Designing an Antibody Fv Against a Shewanella SpoIIAA Family Protein

An aspartate projects from a loop of the target, a SpoIIAA family protein from Shewanella, placing a negative charge near strands that carry a phenylalanine, a tryptophan and a valine. An antibody Fv is modelled across this surface. Every structure and binding effect described here comes from computation rather than experiment.

Target sequence: MVSFNQQGINCTVSGCLDQEAVRSLWNGRSSILDPDTAFLWLSEIEYCDSAGVAFLLELVSTFAAKGASLKLVSPSEQLKKFIILYDLNDFFIEEAK

Starting Fv: VH: EVQLVESGGGLVQPKGSLKLSCAASGFTFSSLGMNWVRQAPGKGLEWVARITTKDGGYVTYYADSVKDRFTISRDDSQSMLYLQMNNLKTEDTAMYYCVRRGFDYWGQGTSVTVSS VL: DIQMTQSPASLSASVGETVTITCRASGNIKSKLAWFQQKQGKSPQLLVYNAGYLADGVPSRFSGSGSGTQYSLKINSLQPEDFGSYYCQHQYNYPFTFGGGTKLEIK

This is the structural model for those sequences.
Amino acid sequence: MVSFNQQGINCTVSGCLDQEAVRSLWNGRSSILDPDTAFLWLSEIEYCDSAGVAFLLELVSTFAAKGASLKLVSPSEQLKKFIILYDLNDFFIEEAK
Amino acid sequence: EVQLVESGGGLVQPKGSLKLSCAASGFTFSSLGMNWVRQAPGKGLEWVARITTKDGGYVTYYADSVKDRFTISRDDSQSMLYLQMNNLKTEDTAMYYCVRRGFDYWGQGTSVTVSS
Amino acid sequence: DIQMTQSPASLSASVGETVTITCRASGNIKSKLAWFQQKQGKSPQLLVYNAGYLADGVPSRFSGSGSGTQYSLKINSLQPEDFGSYYCQHQYNYPFTFGGGTKLEIK
Repeated sequence: MVSFNQQGINCTVSGCLDQEAVRSLWNGRSSILDPDTAFLWLSEIEYCDSAGVAFLLELVSTFAAKGASLKLVSPSEQLKKFIILYDLNDFFIEEAK
Repeated sequence: EVQLVESGGGLVQPKGSLKLSCAASGFTFSSLGMNWVRQAPGKGLEWVARITTKDGGYVTYYADSVKDRFTISRDDSQSMLYLQMNNLKTEDTAMYYCVRRGFDYWGQGTSVTVSS
Repeated sequence: DIQMTQSPASLSASVGETVTITCRASGNIKSKLAWFQQKQGKSPQLLVYNAGYLADGVPSRFSGSGSGTQYSLKINSLQPEDFGSYYCQHQYNYPFTFGGGTKLEIK
């Protein structure tokens, strides 16, 4: 089960963002986030597959198309492996070291 | 690039009114919520108000110190943010900043002095 | 409302030193914390967002850390342009309160 928790300009994704979750969310994807969301927090994602990653990138693309910025922040360790494997660093923001 | 230019500040007496403006450019203004932040002379920063986007329903939020006296509004066709300030008090004396959603861009500010 | 307690209120240091400024929140703000620099006579500029993420163009000698109620801004190898005032702000819920500020002065 995946959930989206909106708080001000932040939204936190938790649970399993996989192919089945994406399938159920897809038709309503434009309404999942508050339009003024600036940061989508990924640290509470327990599991994410390639469909889940594609869904996150679709949300970013949708916000960019309307001239808004949506930043994907604080990826979980599992998601970091996907970022490295598929060379997706440009789409995710890591903490400063 | 991104520019936020405030105007409309000045000297006003207690219980008076003043309307601040902020002209925005260099980004899609209508797609981002906006804030006002103020700074009293020699003091720290205080968040004042926020307005969301048209798609978000133009929802407004206020600090308790200004609630029911100040009204934040926007005109997306002109890329303008406004702050209507009524029943002004001496503690409203401050530099007022126009600030973009993520607090990533700030204007230079407009000065408001409330003095009898 | 969540209150931000920032310390120290003022700090003197020499070029090349490392300094740390702290903020304590009265409730868990879940890393929704920003740091700003304000040079005298200028508007604030965003340094760090979401506790540890550097804003565009900010030198890597700046770093933010923390979680829950405790947060820090660290400035390594101070440069002349780093002197000024620093503010934290939480962005977790309304109102978006700021800390009281830290004035960083040349020793």

The prefixes H: and L: mark the binder's heavy and light chains, and target residues carry no prefix. Numbering runs sequentially along each chain instead of following an antibody scheme. Each variant is made from the running best, initially the starting Fv, and compared with it.

With H:R101Y in CDR-H3 and L:Y53E in CDR-L2, the binder is predicted to fall far short of the running best. Originally, H:R101 rests against D36 and A38 and hydrogen-bonds to the backbone of T37 and S69, while L:Y53 contacts V73 and I93 through E95 and bonds to the S74 backbone. The variant cannot be placed reliably on the target, and the two effects cannot be separated.

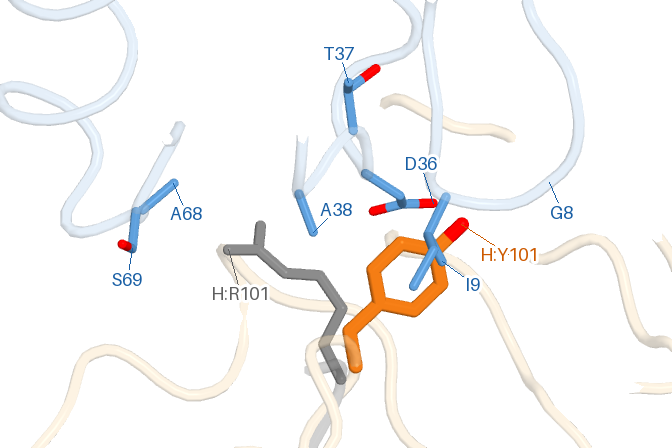
H:R101Y is shown near D36, T37, A38 and S69, with the old side chain gray, the new one orange and target residues blue. Each close-up shows one of several predicted models, with close polar atoms joined by dashes; the text goes by what most predictions agree on, which may be fewer bonds.

The predicted affinity conferred by H:R101A alone trails that of the running best by a wide margin. No dependable binding mode emerges. A methyl group has neither arginine's reach nor its hydrogen-bond donors, which suggests that removing these contacts without compensation is costly.

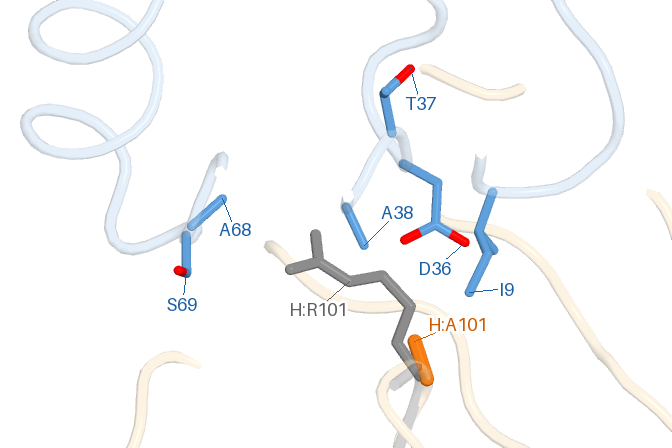
H:R101A is laid onto the earlier design's pose beside D36, T37, A38 and S69.

The H:R50L variant's engagement with the target is expected to fade sharply. In CDR-H2, H:R50 forms a salt bridge with D36. Leucine has no charge to offer the carboxylate, a plausible reason why the modelled complex becomes uncertain.

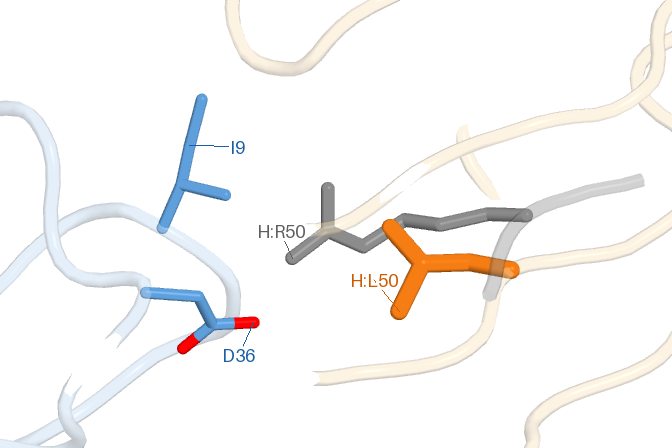
H:R50L is shown with I9 and D36.

With H:G56I in CDR-H2, the modelled binder appears to underperform the running best. The glycine only grazes P35, and the isoleucine's placement is unresolved. A branched hydrocarbon may be ill suited to the edge of this acidic loop.

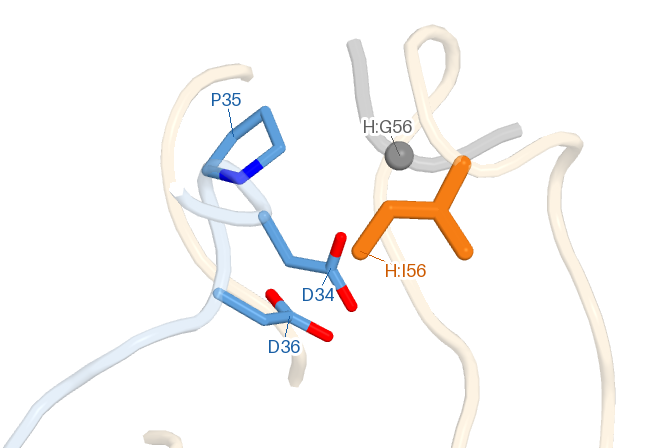
H:G56I is shown beside D34, P35 and D36.

The computed affinity conferred by H:S31G in CDR-H1 and H:T52S in CDR-H2 trails that of the running best. H:S31 hydrogen-bonds to the K66 backbone and lies against A68, whereas H:T52 just brushes D36. Both replacements remove side-chain atoms, but with no trustworthy pose and neither tested alone, the cause remains open.

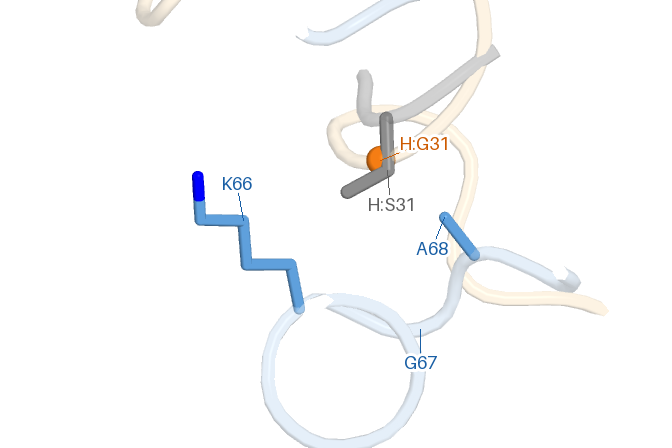
H:S31G is shown with K66, G67 and A68.

With L:N50V in CDR-L2, predicted engagement with the target intensifies. The asparagine lies against F39 and W41; valine keeps both contacts and adds V73. A nonpolar side chain probably suits this hydrophobic patch better than an amide, which pays a price for leaving water. Elsewhere, L:S31 gains a hydrogen bond to E95, H:T28 leaves G67, and L:Y53 loses its V73 contact and its bond to S74. L:N50V is carried forward in the running best.

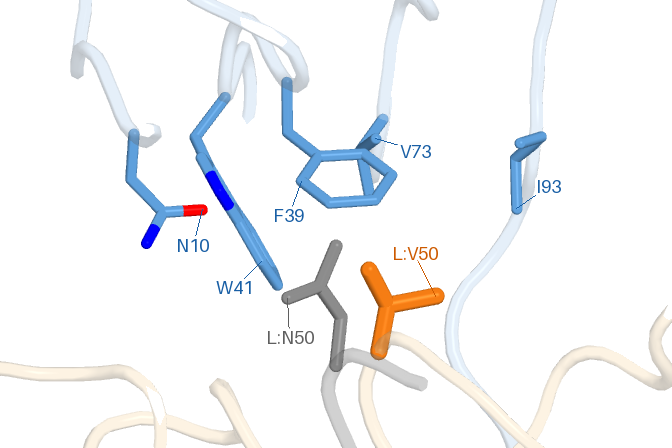
L:N50V is shown with F39, W41 and V73.

With H:L32F in CDR-H1 and H:G56R in place, the binder is predicted to underperform the running best severely. Beforehand, H:L32 sits against A68 and H:G56 skims P35. Added bulk at either position could disturb the fit, but the resulting structure is too uncertain to tell.

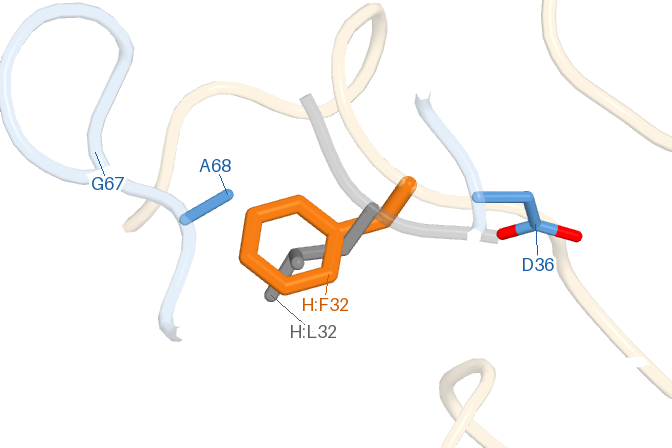
H:L32F is shown near D36, G67 and A68.

The expected affinity conferred by H:R50I with H:R101G falls far below that of the running best. The pair removes both the D36 salt bridge and the side chain that spans I9, D36, T37, A38 and S69. No convincing complex results, consistent with the earlier single replacements of these arginines.

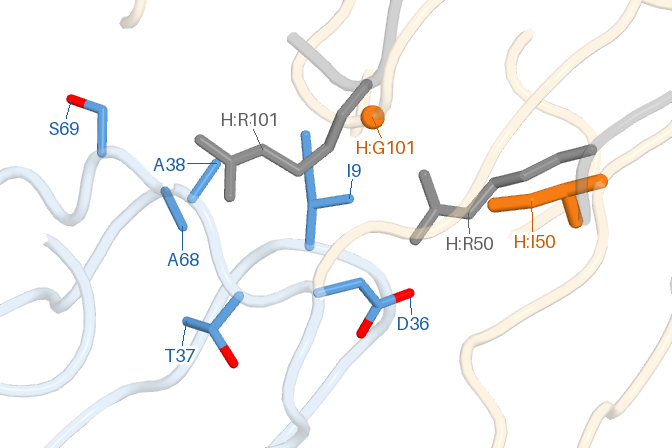
H:R101G and H:R50I are shown with I9, D36, T37, A38 and S69.

The H:R50G variant's modelled engagement fades greatly. Its orientation on the target is unsettled, and glycine supplies nothing in place of the bridge to D36. Since a bulky leucine and no side chain at all fare similarly, the missing charge is the likely common cause.

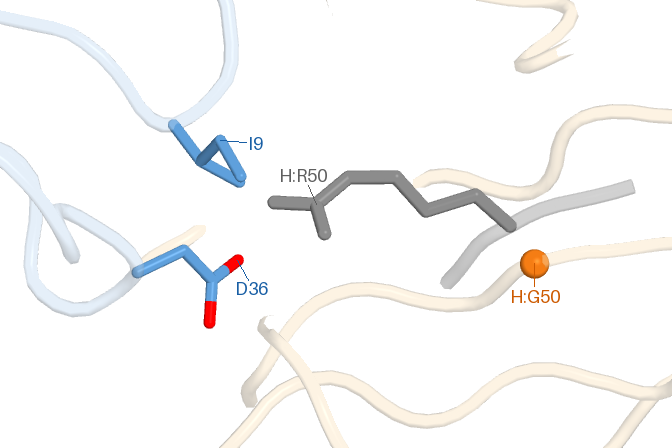
H:R50G is shown beside I9 and D36.

With L:K32E in CDR-L1, the binder is expected to bind far more weakly than the running best. The lysine lies along N10 and W41, and the variant has no well-defined pose. Lysine's long aliphatic chain and positive tip can both complement an aromatic ring, so the shorter, negative glutamate may be a poor neighbour for W41.

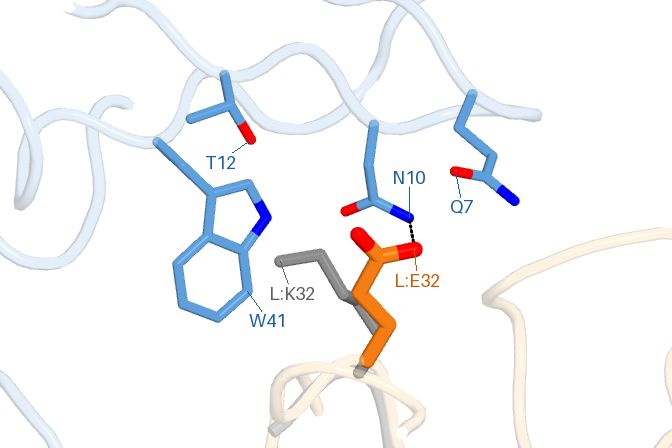
L:K32E is shown with Q7, N10, T12 and W41.

The predicted affinity conferred by H:G33N in CDR-H1 lags far behind that of the running best. Glycine bonds to D36 through its backbone, and asparagine both hydrogen-bonds to D36 and presses against it. L:Q91 gains contact with I9, but H:T53 loses D36, L:Y94 loses G8, and L:S31 loses its bond to E95. These exchanges do not clearly explain so large a drop, although a side chain here may crowd the aspartate.

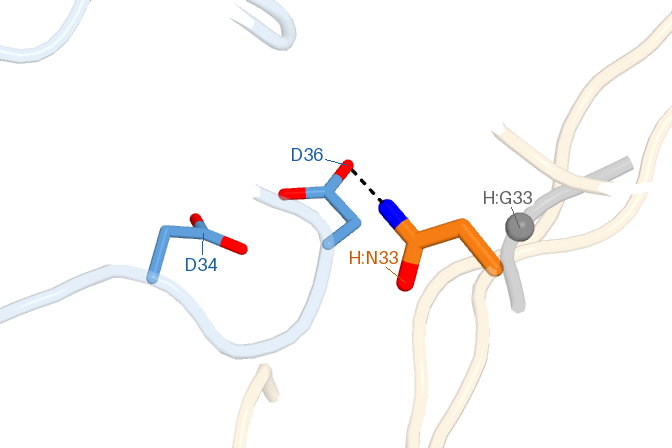
H:G33N is shown near D34 and D36.

For the variant combining H:G33Y and H:R101Y, computed engagement falls steeply. One ring replaces the glycine bonded to D36, and another replaces the arginine bonded to T37 and S69. Crowding and lost hydrogen bonds could both contribute, but there is no reliable arrangement to inspect.

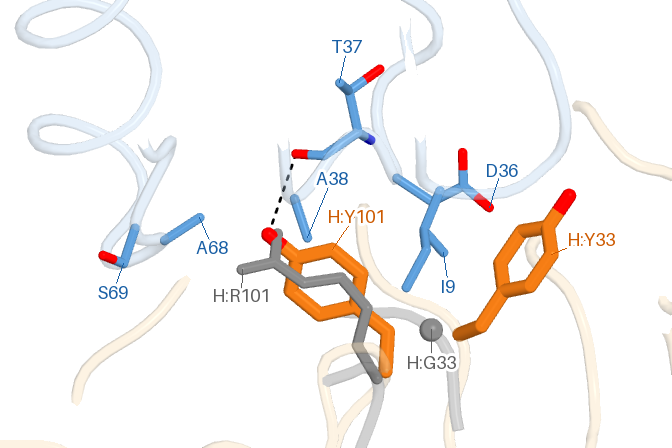
H:R101Y and H:G33Y are shown with D36, T37, A38 and S69.

With L:G52I in CDR-L2, the modelled binder appears to underperform the running best. The glycine lightly touches A96, whereas isoleucine finds no lasting partner. L:Y53 regains its bond to the S74 backbone, while H:T53 loses D36 and L:S31 loses its bond to E95. The extra bulk seems to shift the interface without adding packing of its own.

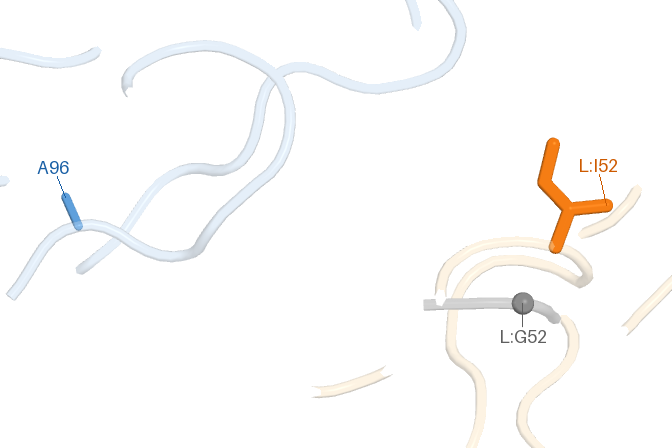
L:G52I is shown with A96.

The computed affinity conferred by H:G56D roughly equals that of the running best. Where glycine hardly meets P35, aspartate rests against it and hydrogen-bonds to the D36 backbone. It also brings negative charge close to D34 and D36, so repulsion may cancel the gain. The running best keeps its glycine.

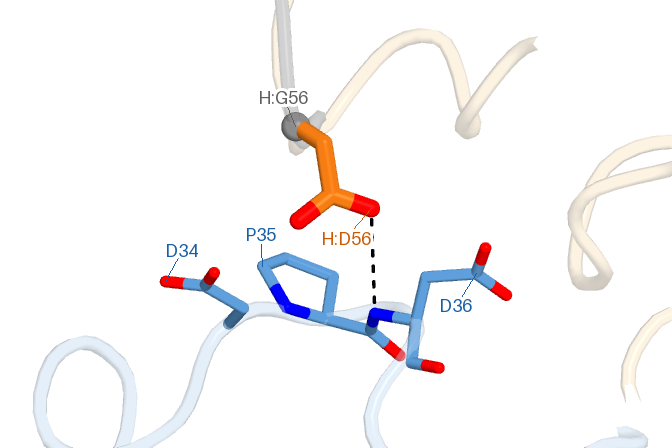
H:G56D is shown among D34, P35 and D36.

The L:Y53T variant's engagement is predicted to intensify greatly. In the running best the tyrosine leans on I93; threonine makes only glancing contact there, and the bond from L:S31 to E95 disappears. The contacts do not explain the gain, though a small, neutral side chain may be easier to accommodate. L:Y53T joins L:N50V in the running best.

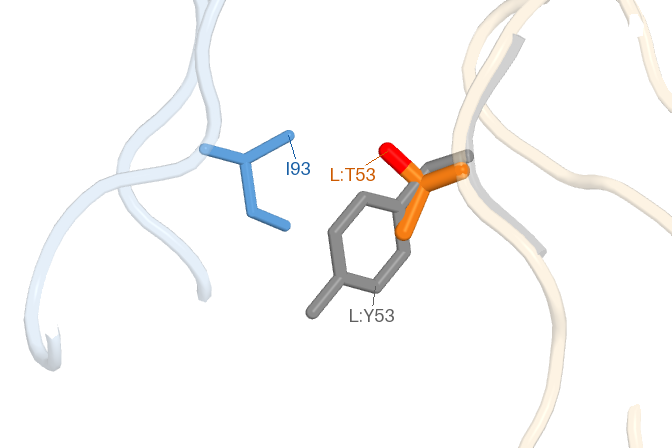
L:Y53T is shown beside I93.

With H:R101Q and H:G102Y together in CDR-H3, the binder is predicted to outbind the running best. Glutamine gives up arginine's hydrogen bonds and merely brushes T37, A38 and S69. Next door, a glycine that scarcely reaches I9 becomes a tyrosine lying against A38, F39 and K71. H:T28 regains G67, H:T52 settles against D36 and L:Q91 meets I9, while L:Y94 leaves G8. The new aromatic packing may compensate for the lost arginine contacts, but neither replacement is tested alone. Both are carried forward.

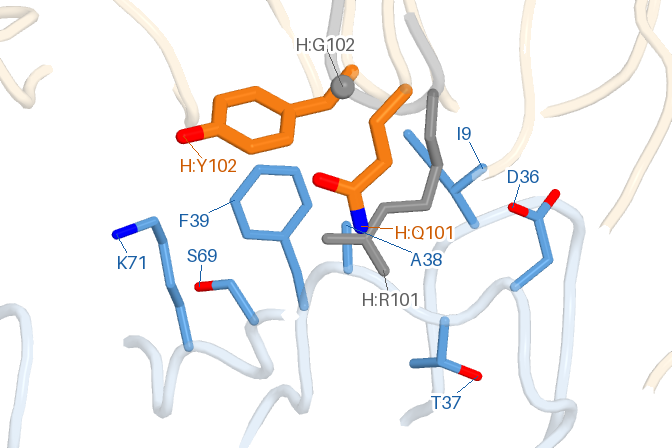
H:R101Q and H:G102Y are shown with T37, A38, F39, S69 and K71.

The best design overall therefore carries L:N50V, L:Y53T, H:R101Q and H:G102Y. Its predicted binding is far better than that of the starting Fv, and its interface is modelled with confidence.

Final Fv: VH: EVQLVESGGGLVQPKGSLKLSCAASGFTFSSLGMNWVRQAPGKGLEWVARITTKDGGYVTYYADSVKDRFTISRDDSQSMLYLQMNNLKTEDTAMYYCVRQYFDYWGQGTSVTVSS VL: DIQMTQSPASLSASVGETVTITCRASGNIKSKLAWFQQKQGKSPQLLVYVAGTLADGVPSRFSGSGSGTQYSLKINSLQPEDFGSYYCQHQYNYPFTFGGGTKLEIK

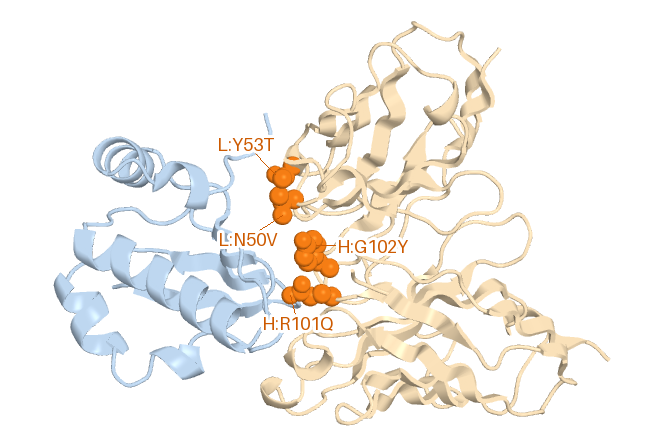
The final complex is shown with the target pale blue, the binder pale orange and the side chains that differ from the start as orange spheres.

Around the target's D36, the predictions favor a positive partner at H:R50 and a side-chain-free H:G33 that offers a backbone hydrogen bond. Nearby, they favor keeping the small polar H:S31 and aliphatic H:L32 against A68, although that evidence comes from paired replacements. Across F39, W41 and V73, they favor compact nonpolar packing from L:V50, with the long, positive L:K32 beside W41 and a small, neutral L:T53 by I93. Near A38, they favor a substantial contact from CDR-H3, supplied by H:R101 or, better, by H:Q101 and H:Y102 together. They disfavor removing the charge at H:50, reversing it at L:32, shortening H:101 without compensation, enlarging H:33, and placing a branched hydrophobic side chain at H:56 or L:52.